# A nanobody against a Rieske domain-containing protein

The target is a Rieske domain-containing protein from Bergeyella cardium: MSCFPKQYINFNLDLNFPSYNSLQHAGNWLYIDIDGSGTKGVIIYNKGTEFKIYDRNAPHLCPDENTTLEVIRDSSGFNKIHCKKDNSEWLLETGEPLKNTQVPPKTYRYTFENNILTVYN

The starting nanobody, numbered sequentially along its chain: QVQLVESGGGLVQPGGSLRLSCAASGFTFSKLELNWYRQVPGQGLEWVTSISKSGDTYYADSVKGRFTVSRDNPKSTVSLQMNSLKPEDTGVYYCMALTYDGAIKEHWGQGTQVTVSS

A model of the two together, with the target as the first chain:
Amino acid sequence: MSCFPKQYINFNLDLNFPSYNSLQHAGNWLYIDIDGSGTKGVIIYNKGTEFKIYDRNAPHLCPDENTTLEVIRDSSGFNKIHCKKDNSEWLLETGEPLKNTQVPPKTYRYTFENNILTVYN
Amino acid sequence: QVQLVESGGGLVQPGGSLRLSCAASGFTFSKLELNWYRQVPGQGLEWVTSISKSGDTYYADSVKGRFTVSRDNPKSTVSLQMNSLKPEDTGVYYCMALTYDGAIKEHWGQGTQVTVSS
Repeated sequence: MSCFPKQYINFNLDLNFPSYNSLQHAGNWLYIDIDGSGTKGVIIYNKGTEFKIYDRNAPHLCPDENTTLEVIRDSSGFNKIHCKKDNSEWLLETGEPLKNTQVPPKTYRYTFENNILTVYN
Repeated sequence: QVQLVESGGGLVQPGGSLRLSCAASGFTFSKLELNWYRQVPGQGLEWVTSISKSGDTYYADSVKGRFTVSRDNPKSTVSLQMNSLKPEDTGVYYCMALTYDGAIKEHWGQGTQVTVSS
């Protein structure tokens, strides 16, 4: 918490480009680790009604090689955000804590115009 | 790991041609999506062209019909043939590669100067 890295978030993606194209469709997500996406990158999820942009640093842990957040699919077919350091989990859809944490992932603001997704803090 | 080195820039008169090259190393070249961007003086970075892993090409409207991107996978190079150059094409041209290894990452070259002037 107090050791959560200070992030500078400022980047854009053109969703017409092949590598980013899947983000146009509800239910898809990508991991983005480019200049301006923070120290561990972000998860970008198209929720259909909006995008969710989650910092991949676990919000409740000091960063190390095991605290990078990832998307997993459970046996019931639900997509969750997971941290392998302590098996903490969050709902991908909302960022709501589900297991071993009470702190949601850090999220970022965005604009989406002309198929260009701009992400910032 | 991924290293990109641009070359072929220079001074050319309006209506002239240049061929830029970008040599890539540190990754399996056939898995790279490759892009050219340019920094025009007093403006932001502008996308110019892309070539996918499979060789499909994409162009900004401002360069369609004048520029041609190509890749040579055995030589690990991407090239940009620029014909009918205009003063508006002046800028620093950057090669950029997208990789996917757990996340999408951008890798940028140092740039090469193109100046179109009489």

Binding has not been measured, and every structure and effect described here is a computed prediction.

## The CDR1 and CDR3 loops

What does the replacement E33Q do in the nanobody's CDR1? Predicted affinity falls. In the parent, the best design so far, E33 hydrogen-bonds to target S19, whereas the mutant cannot be placed reliably on the target. Glutamine keeps the length but loses the charge, which suggests that the charge matters.

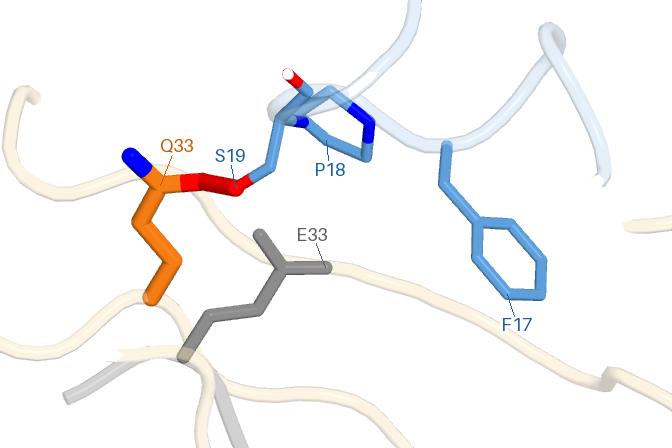
E33Q beside target F17, P18 and S19, with the old side chain gray, the new one orange and the target's residues blue. Here and below, any dashes link polar atoms that lie close in one sampled model; the description keeps to bonds found in a majority of the models.

How does E106R fare in CDR3? The mutant is predicted to bind more weakly. The parent's glutamate hydrogen-bonds to target Y20 and lies against target I34. With arginine, the binding arrangement becomes uncertain, perhaps because a longer, positive side chain fits poorly here.

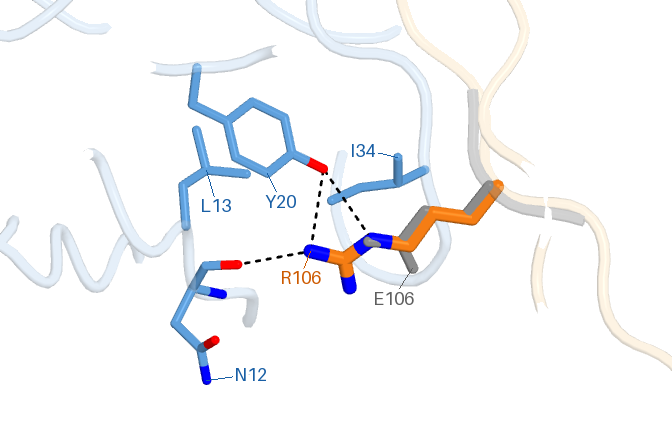
E106R with target N12, L13, Y20 and I34.

And E106Q, which swaps the acid for an amide? Predicted affinity is about the same. Glutamine still rests on target I34 but drops the hydrogen bond to Y20, so neither that bond nor the negative charge seems essential. The parent keeps its glutamate.

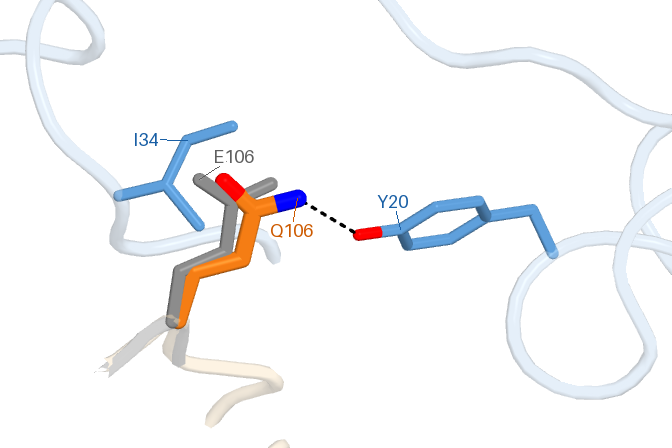
E106Q with target Y20 and I34.

What happens with G102W, also in CDR3? The predicted effect is negative. Glycine only grazes target Y31 and R56, and with tryptophan no convincing complex emerges. The large ring may crowd the loop or alter its shape.

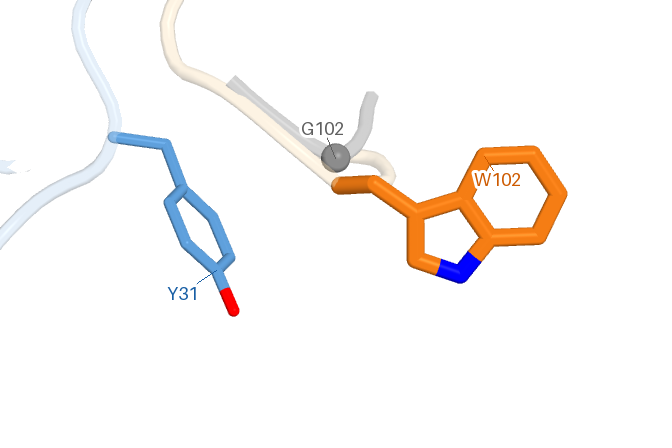
G102W beside target Y31.

What if the side chain at 106 is removed, as in E106G? This is a predicted loss, and the nanobody's position becomes doubtful. Glycine can supply neither the bond to target Y20 nor the side-chain contact with I34. Since glutamine is tolerated, the lost packing or a looser backbone is the likelier cause.

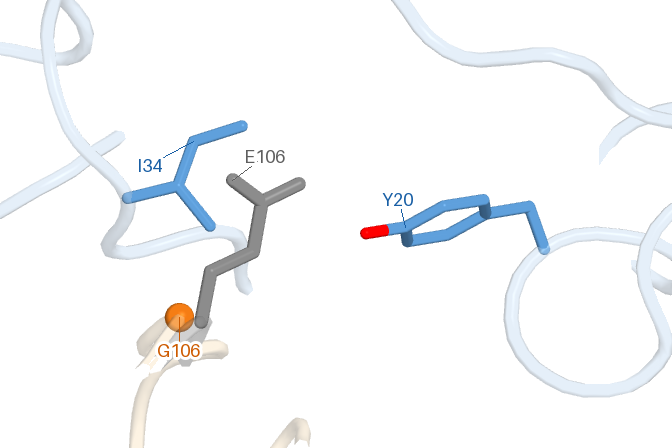
E106G, laid onto the parent's pose, with target Y20 and I34.

What about a charge in the middle of CDR3, with I104K? The mutant is predicted to bind worse. Isoleucine nestles against target Y20, L30 and I32, while its backbone hydrogen-bonds to the backbone of target Y31 and D33. The lysine mutant has no dependable pose, plausibly because burying a charge among hydrophobic groups is costly.

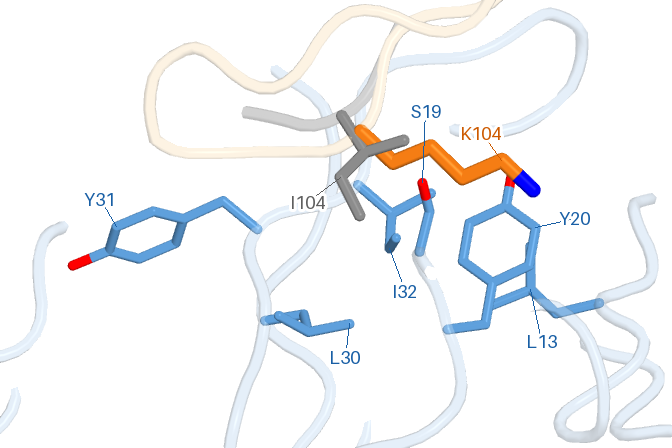
I104K, laid onto the parent's pose, with target L13, S19, Y20, L30, Y31 and I32.

## Around the rim of the interface

Does reversing a charge in CDR1 with K31E matter? Predicted affinity hardly moves. Neither lysine nor glutamate makes a lasting contact with the target, which probably explains the indifference.

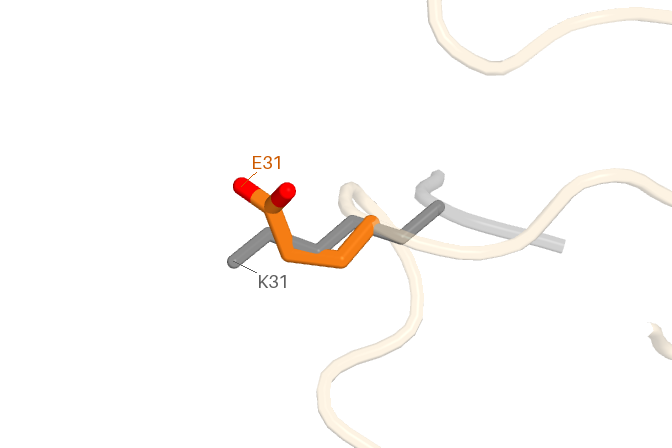
K31E, with no target residue close enough to be drawn.

Would the hydrophobic replacement K31I behave differently? Again the predicted effect is neutral. Isoleucine, like lysine, finds no steady partner on the target, and the nanobody keeps K31.

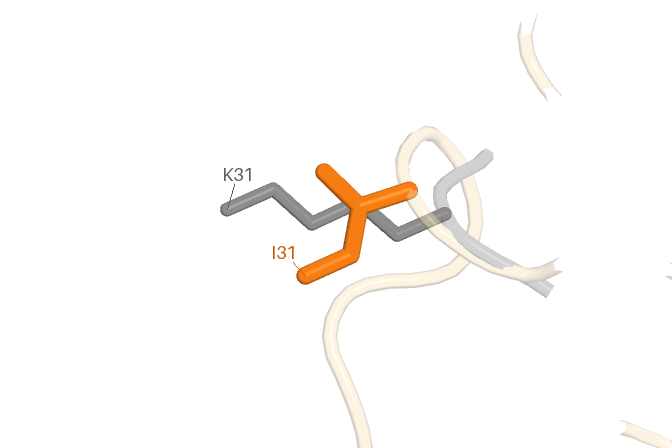
K31I, with no target residue near enough to show.

How does the nanobody respond to G102N? It is predicted to bind about as well as the parent. Asparagine brushes target Y31 and R56 just as glycine does. The position apparently has room for a modest side chain, though not for tryptophan, and glycine stays.

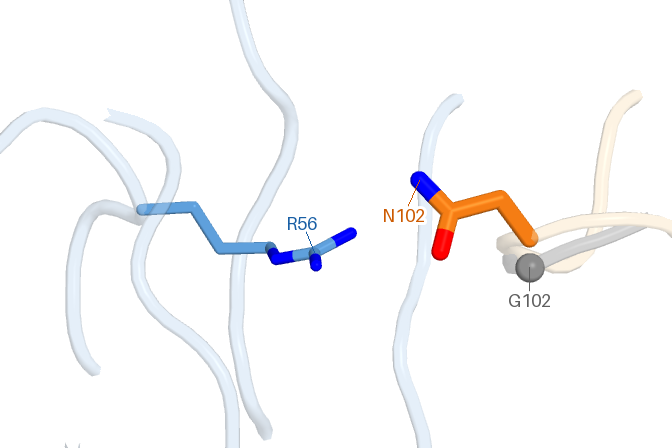
G102N beside target R56.

What follows from shortening the CDR1 glutamate with E33D? Predicted affinity is essentially unchanged. The nanobody's new aspartate loses the hydrogen bond to target S19 and has no other steady contact. Set beside E33Q, this suggests that the negative charge counts for more than that bond. Glutamate is retained.

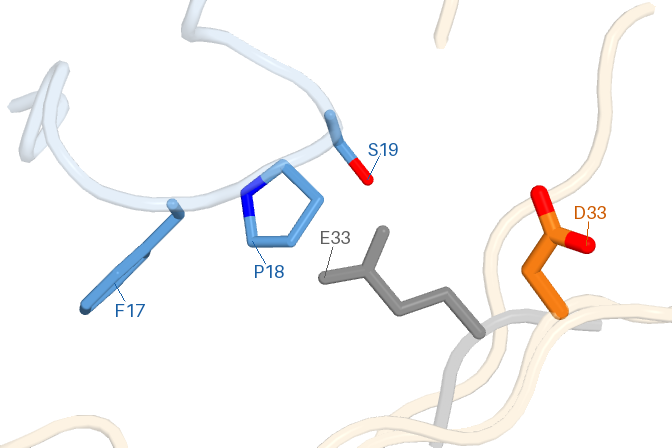
E33D with target F17, P18 and S19.

## The start of CDR3 and nearby CDR2

What does T99V do early in CDR3? Predicted affinity rises, and this mutant becomes the parent. Neither threonine nor valine touches the target consistently. Elsewhere, nanobody E33 gains contact with target P18 and a hydrogen bond to the S19 backbone, while nanobody K105 loses its salt bridge to target D33. The effect seems indirect, with a methyl in place of a hydroxyl perhaps changing how the loop sits.

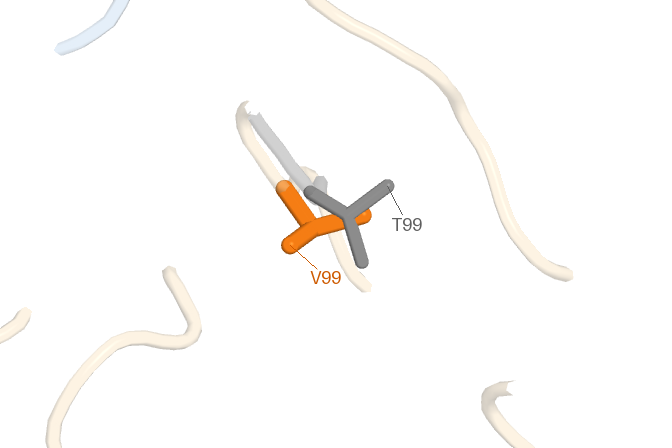
T99V, with no target residue close enough to be drawn.

And next door, what comes of L98R? The mutant is predicted to bind more tightly and is carried forward. Leucine leans on target Y20, whereas arginine lies against both S19 and Y20 and hydrogen-bonds to the tyrosine. In this parent, that may outweigh the losses: nanobody E33 and Y58 both leave target P18, and E33 gives up its bond to the S19 backbone.

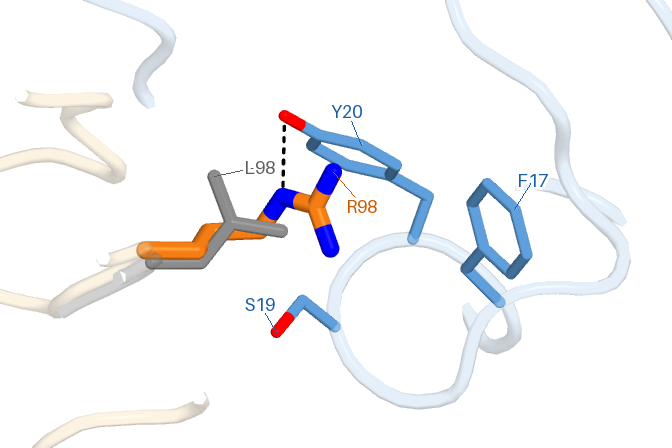
L98R with target F17, S19 and Y20.

How does a shorter polar residue compare, in R98N? The result is a predicted loss, so arginine stays. Asparagine keeps the contact with target S19 and the hydrogen bond to Y20, but no longer packs against that tyrosine. Nanobody E33 regains its bond to the S19 backbone and Y58 returns to target P18, yet these apparently cannot make up for the lost packing.

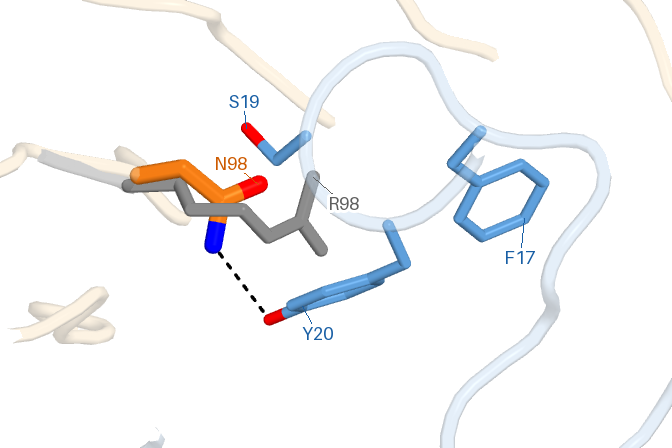
R98N with target F17, S19 and Y20.

What does S50N change in CDR2? It brings a predicted gain and joins V99 and R98 in the parent. Serine has no steady contact, but the longer asparagine reaches target F17, and nanobody E33 recovers its hydrogen bond to the S19 backbone. Either change could contribute.

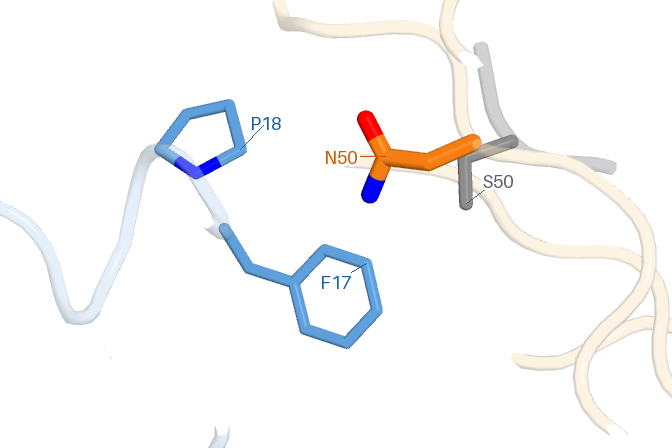
S50N with target F17 and P18.

## CDR3 beside target S19 and Y20

What happens when isoleucine gives way to its isomer, in I104L? Predicted affinity falls sharply. Both residues lie against target S19, Y20, L30 and I32, and both pair through the backbone with target Y31 and D33, so the contacts do not explain the drop. Isoleucine branches closer to the backbone and favors extended strands, which may suit this pairing.

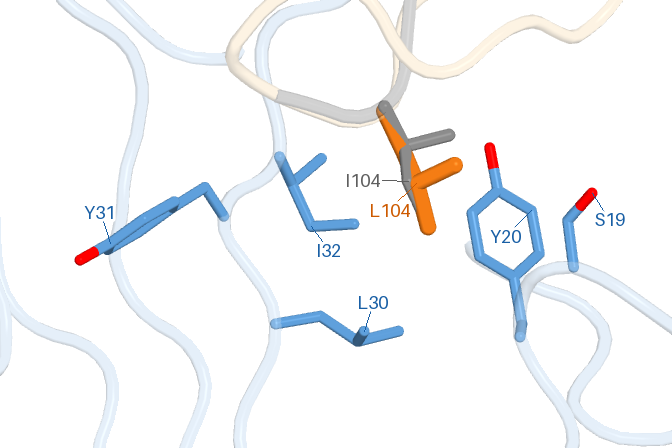
I104L with target S19, Y20, L30, Y31 and I32.

With N50 present, what does the reversal R98L do? The mutant is predicted to bind far more tightly and becomes the parent. Leucine keeps arginine's packing on target S19 and Y20, without the hydrogen bond. Nanobody E33 now also rests on S19, while N50 leaves target F17 and E106 loses its bond to target Y20.

These contacts hardly account for so large a predicted gain. Arginine is favored alongside S50 and leucine alongside N50, which suggests that the two nanobody positions influence each other.

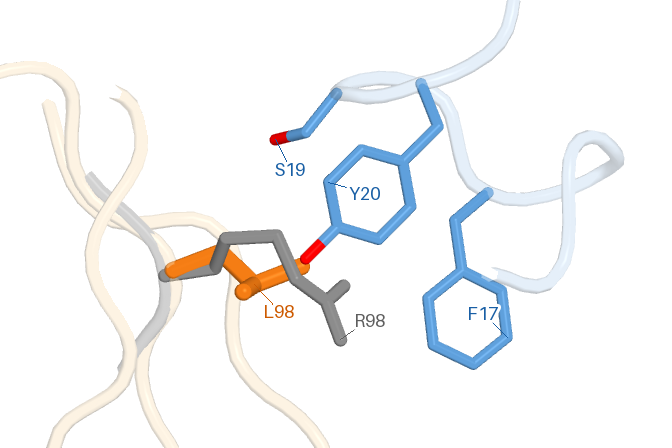
R98L with target F17, S19 and Y20.

What does I104L do in this parent, with L98? The mutant is predicted to bind worse, so isoleucine remains. Leucine again reproduces the packing and backbone bonds, leaving the cause unclear. The repeated result points to a preference for isoleucine's particular shape.

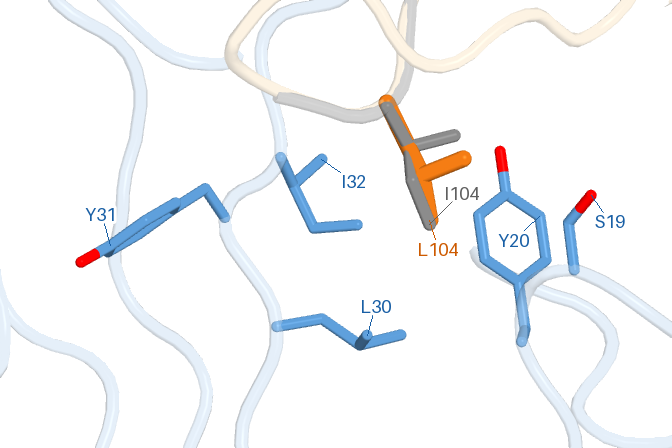
I104L in the L98 parent, with target S19, Y20, L30, Y31 and I32.

What about a small polar residue, with L98S? The predicted effect is strongly negative. Serine only skims target S19 and Y20, where leucine sits snugly, and the return of nanobody E106's hydrogen bond to Y20 does not compensate. As with asparagine, the side chain seems too short to cover the tyrosine.

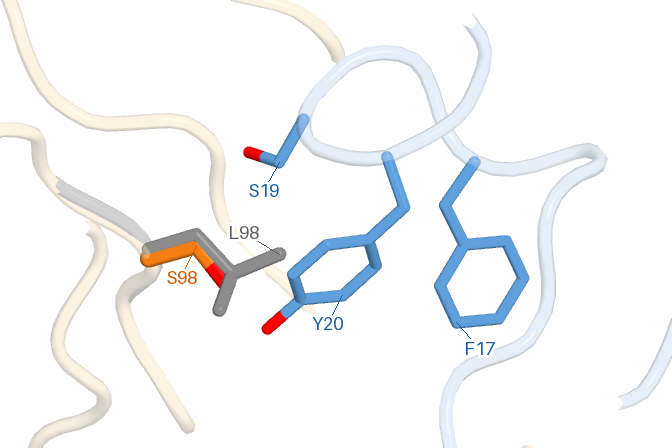
L98S with target F17, S19 and Y20.

## The whole interface

The best design carries S50N and T99V, with position 98 back at its original leucine. Its modelled interface is confident, and it is predicted to bind far better than the starting nanobody.

Its sequence is: QVQLVESGGGLVQPGGSLRLSCAASGFTFSKLELNWYRQVPGQGLEWVTNISKSGDTYYADSVKGRFTVSRDNPKSTVSLQMNSLKPEDTGVYYCMALVYDGAIKEHWGQGTQVTVSS

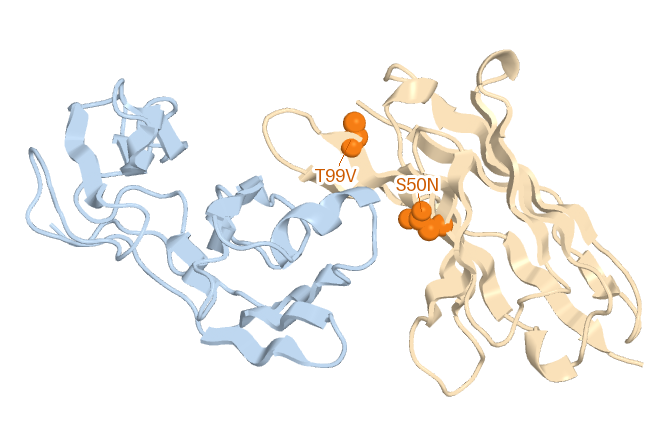
The whole final complex, with the target pale blue, the nanobody pale orange and the side chains that differ from the start as orange spheres.

What does this target want from a binder? The predictions favor isoleucine at nanobody position 104, set against target S19, Y20, L30 and I32, with its backbone paired to the target's Y31 and D33. On either side, nanobody A103 rests on target Y31 and K105 on target D33. Position 98 needs enough length to pack on target Y20, with leucine preferred to arginine once N50 is present.

Along the neighboring stretch of the target, the predictions favor an acid at nanobody position 33, where glutamate contacts P18 and hydrogen-bonds to S19. Nanobody W47 covers target F17, and S52 and Y58 meet target P18, though none of these is varied. Glutamate or glutamine at 106 serves against target I34. V99 and N50 are favored although neither holds a steady target contact in the final design, and nanobody position 31 is permissive.

The predictions disfavor lysine or even leucine at nanobody position 104, short polar residues at 98, tryptophan at 102, arginine or glycine at 106, and glutamine at 33. Around target Y20, close packing appears to count for more than a hydrogen bond.